The target was gamma-butyrobetaine hydroxylase-like N-terminal domain-containing protein.

Target sequence: MADADWPIEIKLSRDGRVLTLTWADGRSDALSAELLRVESPSAEVQGHSAEQKTIVAGKRDVAIRDVQEVGSYAVRLVFNDGHDTGIFTWPALRRFGREGDELFAAYEKALAERGLSRG

Starting minibinder sequence: GLSPEERARRKRRRLALMRGFFELVEKRLPPSLRRRFRRAAERELREAEEAPEGEEDEDSVFGYRFPRLYVELFQAEGPEQEEALDRIEAQ

Computed backbone of the complex, before any changes:
Amino acid sequence: MADADWPIEIKLSRDGRVLTLTWADGRSDALSAELLRVESPSAEVQGHSAEQKTIVAGKRDVAIRDVQEVGSYAVRLVFNDGHDTGIFTWPALRRFGREGDELFAAYEKALAERGLSRG
Amino acid sequence: GLSPEERARRKRRRLALMRGFFELVEKRLPPSLRRRFRRAAERELREAEEAPEGEEDEDSVFGYRFPRLYVELFQAEGPEQEEALDRIEAQ
Repeated sequence: MADADWPIEIKLSRDGRVLTLTWADGRSDALSAELLRVESPSAEVQGHSAEQKTIVAGKRDVAIRDVQEVGSYAVRLVFNDGHDTGIFTWPALRRFGREGDELFAAYEKALAERGLSRG
Repeated sequence: GLSPEERARRKRRRLALMRGFFELVEKRLPPSLRRRFRRAAERELREAEEAPEGEEDEDSVFGYRFPRLYVELFQAEGPEQEEALDRIEAQ
């Protein structure tokens, strides 16, 4: 367990489009709802292997409608498109803070290769 | 702003997050510190339940702060665990 990855503050913007975490080391990560939606850890998106991952299109304007506690170190994010099966642990959210730009660039490339769009 | 129902829902969620975090902290402690920790944690939860709602709720749909001294305890190892618990008990 990465002990430095425990948040001291979690906030969801009023429009639901940005989840902001402040970490114990003072870093702040602002994560877009779109990134969290398209990289959701749920089996619906990730499948059971990297080869099964679904490229989710049309989510440019998706928003988080609700944040629900799951156990003691994760939240379930409820999106306004009905997706609610993703469980986001604190380490996963920290990773999104570090790697989100790279993940999103890969996602945009995958959309382009398939003739799909963010919407 | 918020409806009474939404304020209550937010408070329940904050308390649930706090309780879950305290359970994780307790599991990391040696048995000799757990009773002291539980006493402090129960006091903290009671005070949070009884506290009036803060203004931070007006800027966001969801918000929560984990208590900093308890995050420090969670991150501590060995002798530092008791020192961190001492600080919690002294507040």

All structures and binding effects were computed with a model, and none was measured.

Round 1 tested Leu24Glu in the binder's first helix, and predicted binding was unchanged. Leucine had rested against target Trp6 and Tyr73, whereas glutamate reached only Trp6. The Tyr73 contact therefore seemed to matter little. The starting sequence remained the best design so far.

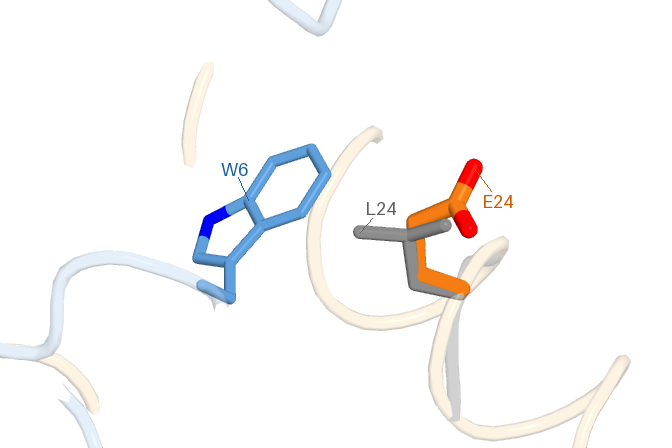
Leu24Glu beside target Trp6, with the old binder laid onto the new pose, the old side chain in gray, the new one in orange and the target in blue. In every panel, a dashed line is a polar contact in that particular model; the text goes by what most predictions agree on, which may be fewer bonds.

In round 2, Arg13Thr/Val61Leu was predicted to strengthen binding. In the first helix, threonine kept arginine's hydrogen bond to the backbone of target Val67 but gave up a salt bridge with Asp66 and a contact with Gln68. On the binder's strand, Leu61 retained valine's backbone pairing with target Leu12 and its packing against Leu12 and Arg14, and also reached target Arg65. The longer side chain may have filled that surface better, though neither mutation was tested alone. Both were carried forward.

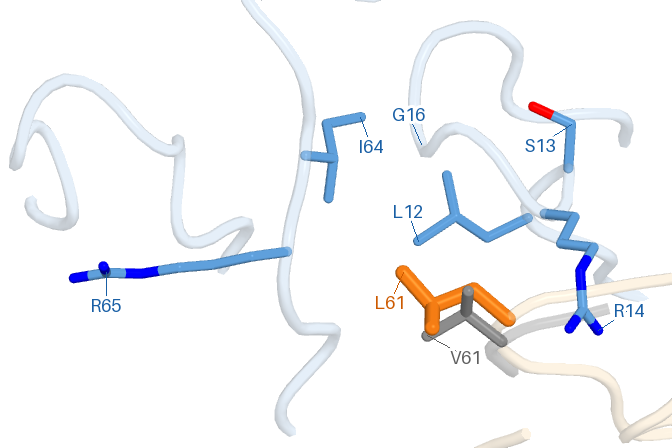
Val61Leu among target Leu12, Ser13, Arg14, Gly16, Ile64 and Arg65.

Round 3 introduced Thr13Arg/Phe66Pro, which was expected to reduce affinity sharply. Beforehand, binder Thr13 had bonded to the backbone of target Val67, while Phe66, just past the binder's strand, had touched target Trp6, Pro7 and Ile8 and paired with the Ile8 backbone. The variant could not be placed reliably on the target. Proline lacks an amide hydrogen and restricts the backbone, so it may have disrupted that pairing, but its effect was not isolated. Neither mutation was kept.

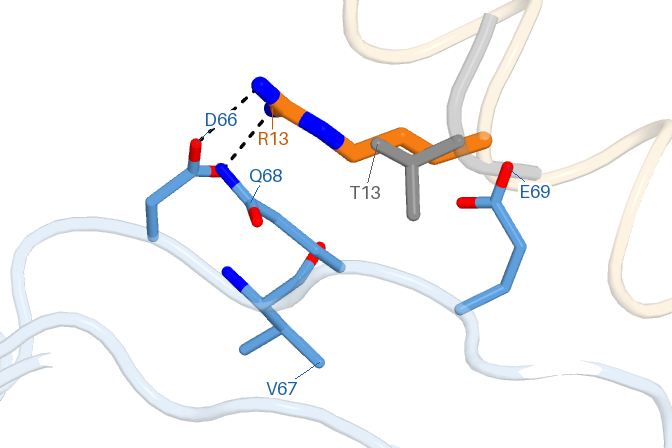
Thr13Arg near target Asp66, Val67, Gln68 and Glu69.

Gln75Met, in round 4, left predicted binding about the same. This position in the binder's third helix exchanged a contact with target Asp3 for one with target Ala24. Meanwhile, Asp3 gained a salt bridge with binder Arg28 and a contact with binder Phe74. The rearrangement brought no apparent net benefit, and Gln75 stayed.

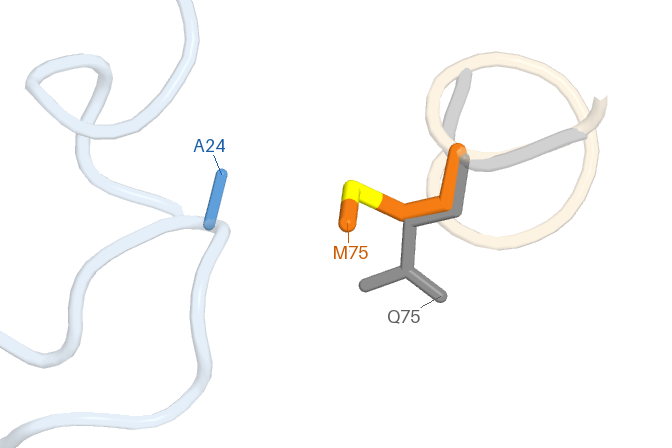
Gln75Met beside target Ala24, with the old binder laid onto the new pose.

Round 5 applied Leu24Glu to the design carrying Thr13 and Leu61, and predicted binding was improved. Here leucine had touched only target Trp6. Glutamate preserved that contact and added a hydrogen bond to target Ser72, which a hydrocarbon side chain cannot make. That bond had been absent in round 1, which may explain why one mutation fared differently in two backgrounds. Glu24 joined the best design so far.

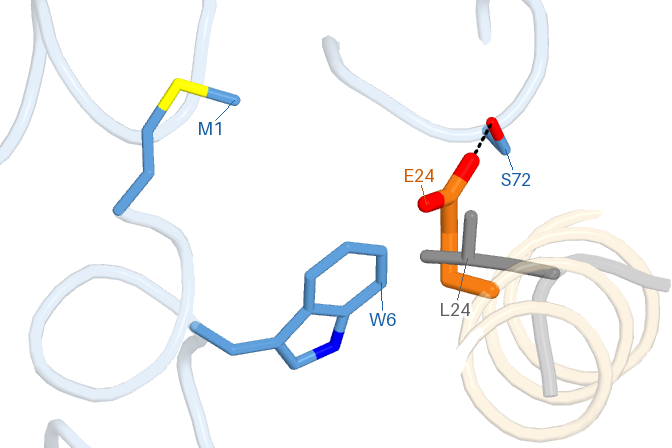
Leu24Glu with target Met1, Trp6 and Ser72.

For Arg28Val/Arg68Asp in round 6, no appreciable change in affinity was expected. Valine removed the salt bridge between the binder's first helix and target Asp3, while position 68, in the third helix, made no lasting target contact as either residue. The salt bridge appeared dispensable, as exposed ion pairs often are. Both arginines were retained.

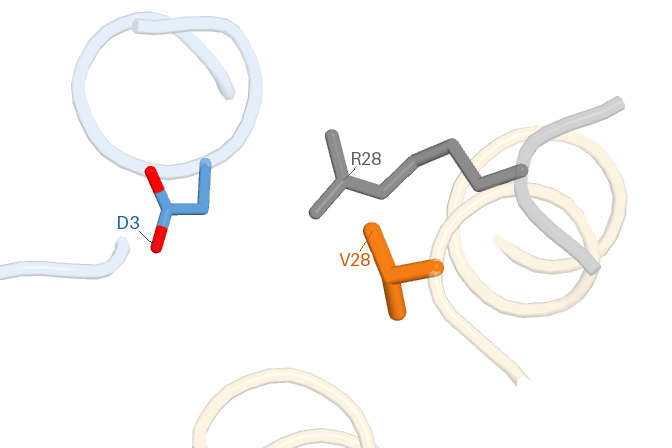
Arg28Val near target Asp3.

Round 7 tried Arg9Met, with essentially no effect on predicted binding. Arginine in the first helix had formed a salt bridge with target Asp66, and methionine only grazed that residue. This charge pair also seemed to contribute little, and the mutation was set aside.

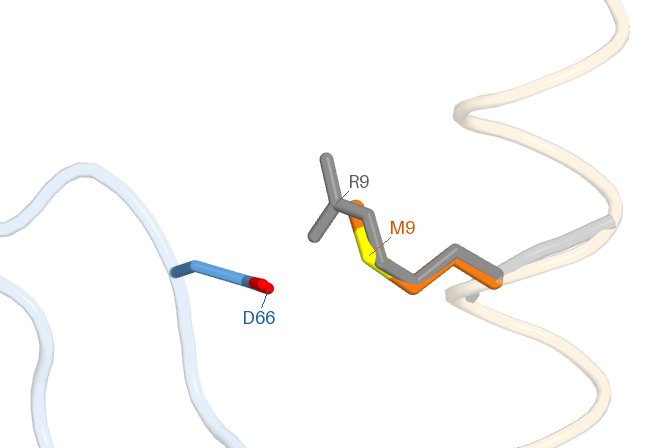
Arg9Met near target Asp66.

In round 8, Gly20Tyr was predicted neither to strengthen nor to weaken binding. Glycine in the first helix had scarcely reached target Trp6 and Ser72, whereas tyrosine lay against target Gly71 and Ser72. Contacts also appeared between binder Arg10 and target Asp66, and between binder Phe62 and target Ile10. There was evidently room for a ring, but the added contacts brought no clear gain, so Gly20 stayed.

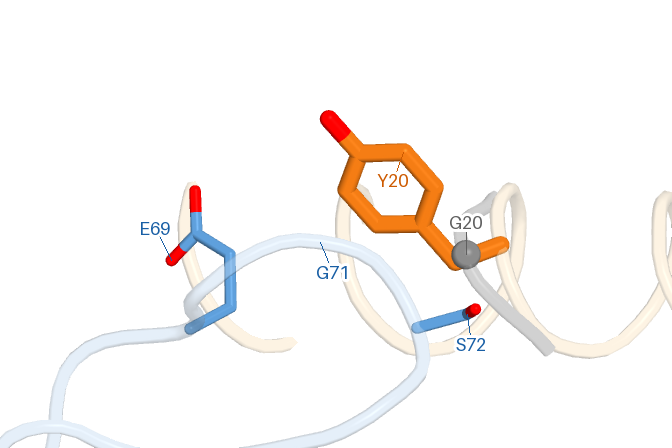
Gly20Tyr beside target Glu69, Gly71 and Ser72.

Leu17His followed in round 9, and predicted binding was greatly reduced. Leucine had extended from the first helix onto target Glu69 and Trp90. Histidine held only Trp90, and binder Leu61 also lost its contact with target Arg14. A flat, polar ring was probably a poor substitute for a branched aliphatic group on this partly hydrophobic surface. Leu17 was retained.

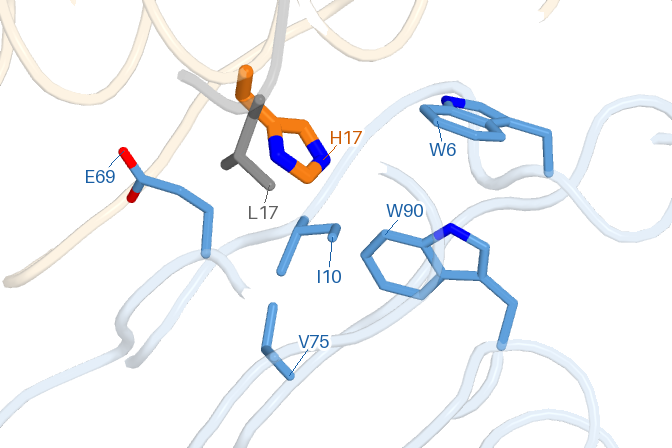
Leu17His among target Trp6, Ile10, Glu69, Val75 and Trp90.

Round 10 combined Glu24Gln/Asp59Gln and left expected affinity about level. Gln24 kept both the packing against target Trp6 and the hydrogen bond to Ser72, suggesting that the position did not need a negative charge. In the loop before the binder's strand, Gln59 lost aspartate's backbone pairing with target Arg14 and merely brushed it, while binder Thr13 gained a hydrogen bond to the backbone of target Val67. These changes may have offset each other. The pair was not adopted.

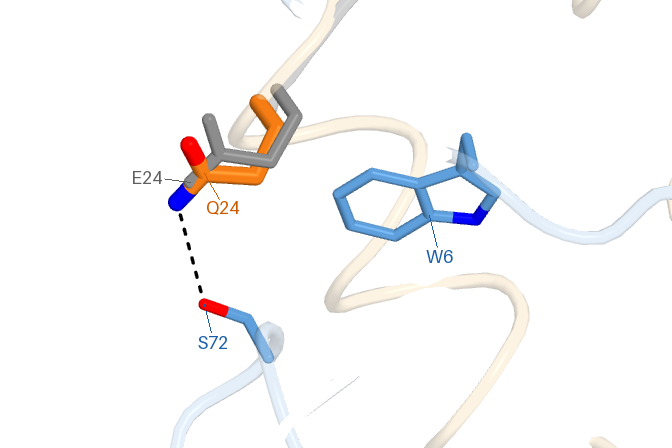
Glu24Gln with target Trp6 and Ser72.

With Phe74Tyr in round 11, predicted binding was unchanged. Either ring reached from the binder's third helix to target Trp6, and the added hydroxyl found no new partner. Phe74 was kept.

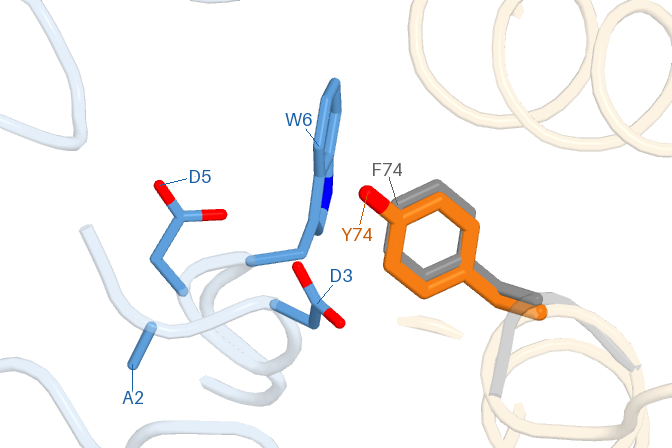
Phe74Tyr near target Ala2, Asp3, Asp5 and Trp6.

Round 12 tested Gly20Asn, which was not expected to alter affinity. Where glycine had made only glancing contacts, asparagine hydrogen-bonded to the backbone of target Gly71 and leaned on Ser72. As with tyrosine, reaching this target loop from position 20 was tolerated without apparent benefit, and glycine remained.

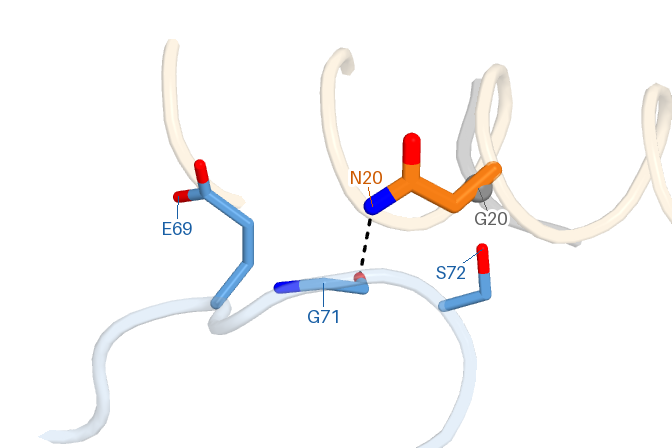
Gly20Asn beside target Glu69, Gly71 and Ser72.

In round 13, Ser60Glu/Tyr64Arg was predicted to weaken binding severely. Binder Ser60 had lain against target Lys11, but glutamate instead touched target Leu12 and paired with its backbone. Binder Arg64 lost tyrosine's backbone pairing with target Ile10 and only skimmed Ile8. Although binder Phe62 gained a contact with Ile10, the preceding loop came loose: Asp57 lost its salt bridge with target Lys11, and Glu58 and Asp59 lost their backbone hydrogen bonds with target Arg14. These losses probably explained the drop, but could not be assigned to either mutation. Both were discarded.

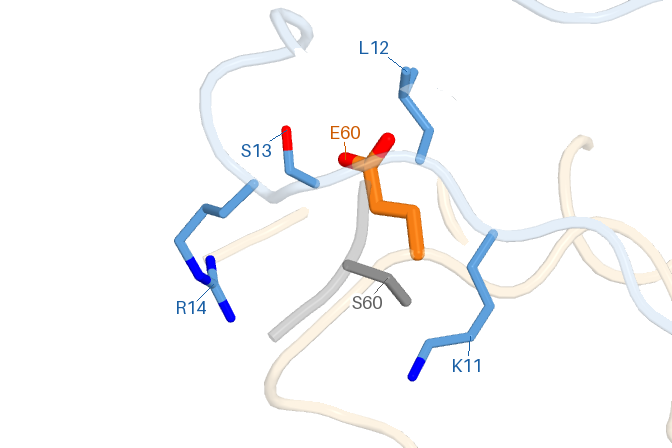
Ser60Glu alongside target Lys11, Leu12, Ser13 and Arg14.

Leu17Met, in round 14, was expected to reduce affinity. Methionine kept the contact with target Glu69 and reached Ile10 but left Trp90, and binder Ser60 lost touch with target Lys11. The penalty was smaller than with histidine, consistent with a site that favors a hydrophobic side chain and, more particularly, leucine's branched shape. Leu17 again stayed.

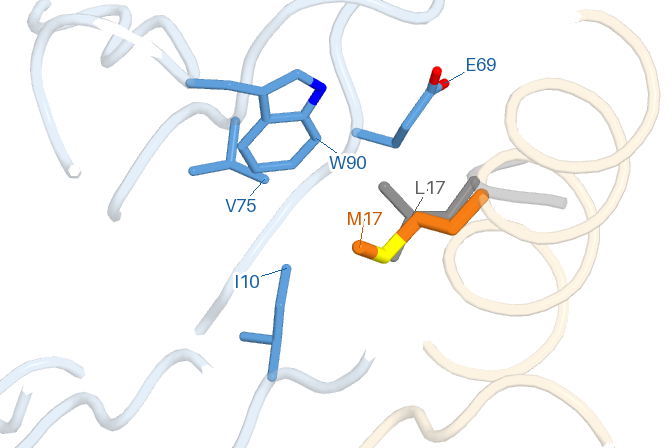
Leu17Met among target Ile10, Glu69, Val75 and Trp90.

Round 15 placed Ala16Asn/Glu23Ser in the first helix, and predicted binding held steady. Asparagine sat against target Glu69 as alanine had, and serine gave up only a marginal contact with target Ser72. With the interface so little altered, the best design so far was left as it was.

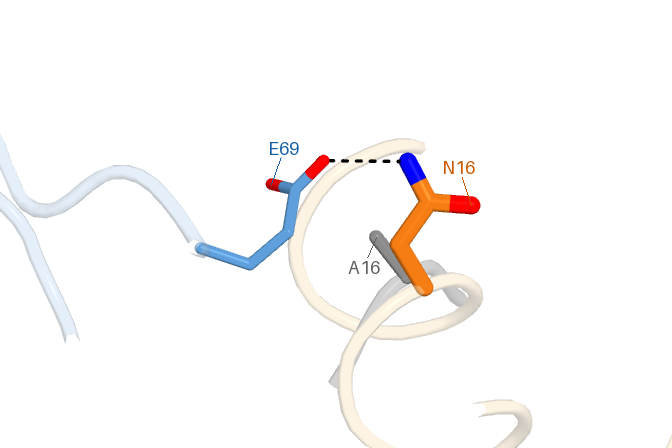
Ala16Asn beside target Glu69.

Round 16 tested Phe66Ala, and predicted binding was greatly improved. Phenylalanine had touched target Trp6, Pro7 and Ile8. Alanine touched only Ile8 and preserved the backbone pairing with it, while binder Tyr64 gained packing against target Ile10. Losing contacts would not itself explain the gain, but the bulky ring may have kept the neighboring strand from settling closely. This reading also fitted round 3, since alanine removes bulk while keeping the amide hydrogen that proline lacks. Ala66 was carried forward.

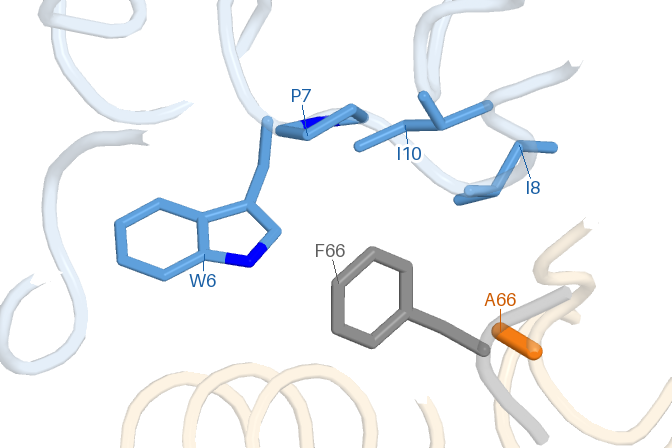
Phe66Ala with target Trp6, Pro7, Ile8 and Ile10.

Asp59Tyr, in round 17, was predicted to weaken binding markedly. Aspartate had paired with the backbone of target Arg14. Tyrosine paired with target Leu12 instead, binder Leu61 lost its own pairing there, and the binder shifted. Binder Leu17 moved from target Ile10 to Val75, and binder Ser60 left target Lys11. New contacts from binder Val71 and Phe74 to target Ala24 and Asp3, respectively, did not compensate. The large ring seemed to push the strand out of register, and it was not kept.

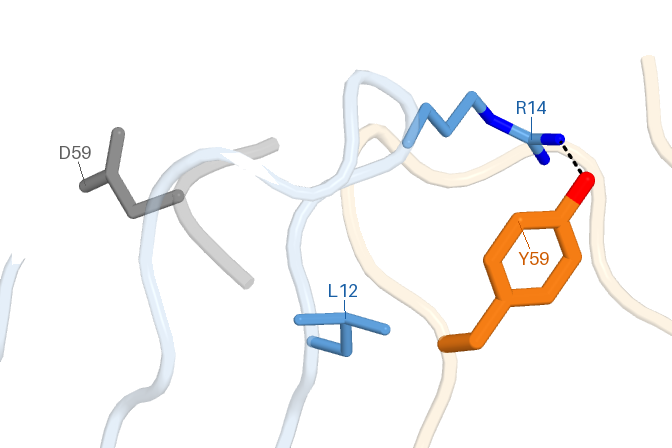
Asp59Tyr near target Leu12 and Arg14, with the old binder laid onto the new pose.

In round 18, Asp59Trp/Tyr64Ile was expected to reduce affinity greatly. Binder Trp59 traded backbone pairing with target Arg14 for pairing and packing with Leu12. Binder Ile64 lost tyrosine's backbone bond and packing with target Ile10 and hardly reached Ile8. In the shifted pose, binder Leu61 paired with target Ile10 instead of Leu12 and touched Val67, while binder Leu17 and Ser60 changed contacts as in round 17. The similar slippage pointed to the aromatic residue at 59, although Tyr64Ile may have contributed. Neither was adopted.

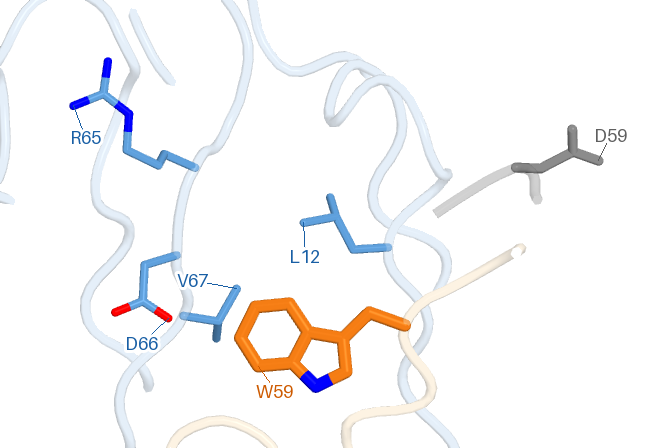
Asp59Trp near target Leu12, Arg65, Asp66 and Val67, with the old binder laid onto the new pose.

The best design overall came from round 16 and carried Arg13Thr/Leu24Glu/Val61Leu/Phe66Ala. Its interface was modelled with confidence, and its predicted binding was far stronger than that of the starting design.

Final sequence: GLSPEERARRKRTRLALMRGFFEEVEKRLPPSLRRRFRRAAERELREAEEAPEGEEDEDSLFGYRAPRLYVELFQAEGPEQEEALDRIEAQ

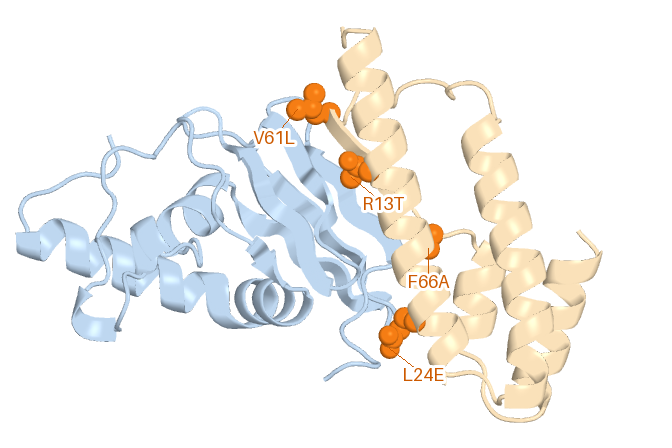
The final complex, with the target in pale blue, the binder in pale orange and the side chains that differ from the start as orange spheres.

Taken together, the predictions favored a binder that paired its backbone along the target's strand in one register: binder Asp59 with target Arg14, Leu61 and Phe62 with target Leu12, Tyr64 with target Ile10, and Ala66 with target Ile8. Salt bridges from binder Asp57 and Arg65 to target Lys11 and Glu9 accompanied this pairing. The preferred binder side chains were a small alanine at 66, leucine at 17 against target Ile10, Glu69 and Trp90, and leucine at 61, which was introduced only together with Thr13. Binder Phe21 and Phe74 supplied aromatic packing around target Trp6, and tyrosine served equally at 74. At 24, a polar glutamate or glutamine was favored once Thr13 and Leu61 were present, although the hydrogen bond to target Ser72 did not persist in the final model.

The substitutions tried at binder positions 9, 16, 20, 23, 28, 68 and 75 made little predicted difference. The predictions disfavored histidine or methionine at 17 and a large aromatic residue at 59, along with the paired mutations that included proline at 66 or replaced Tyr64. Overall, they favored preserving the strand's register and close fit over adding contacts at the edge of the interface.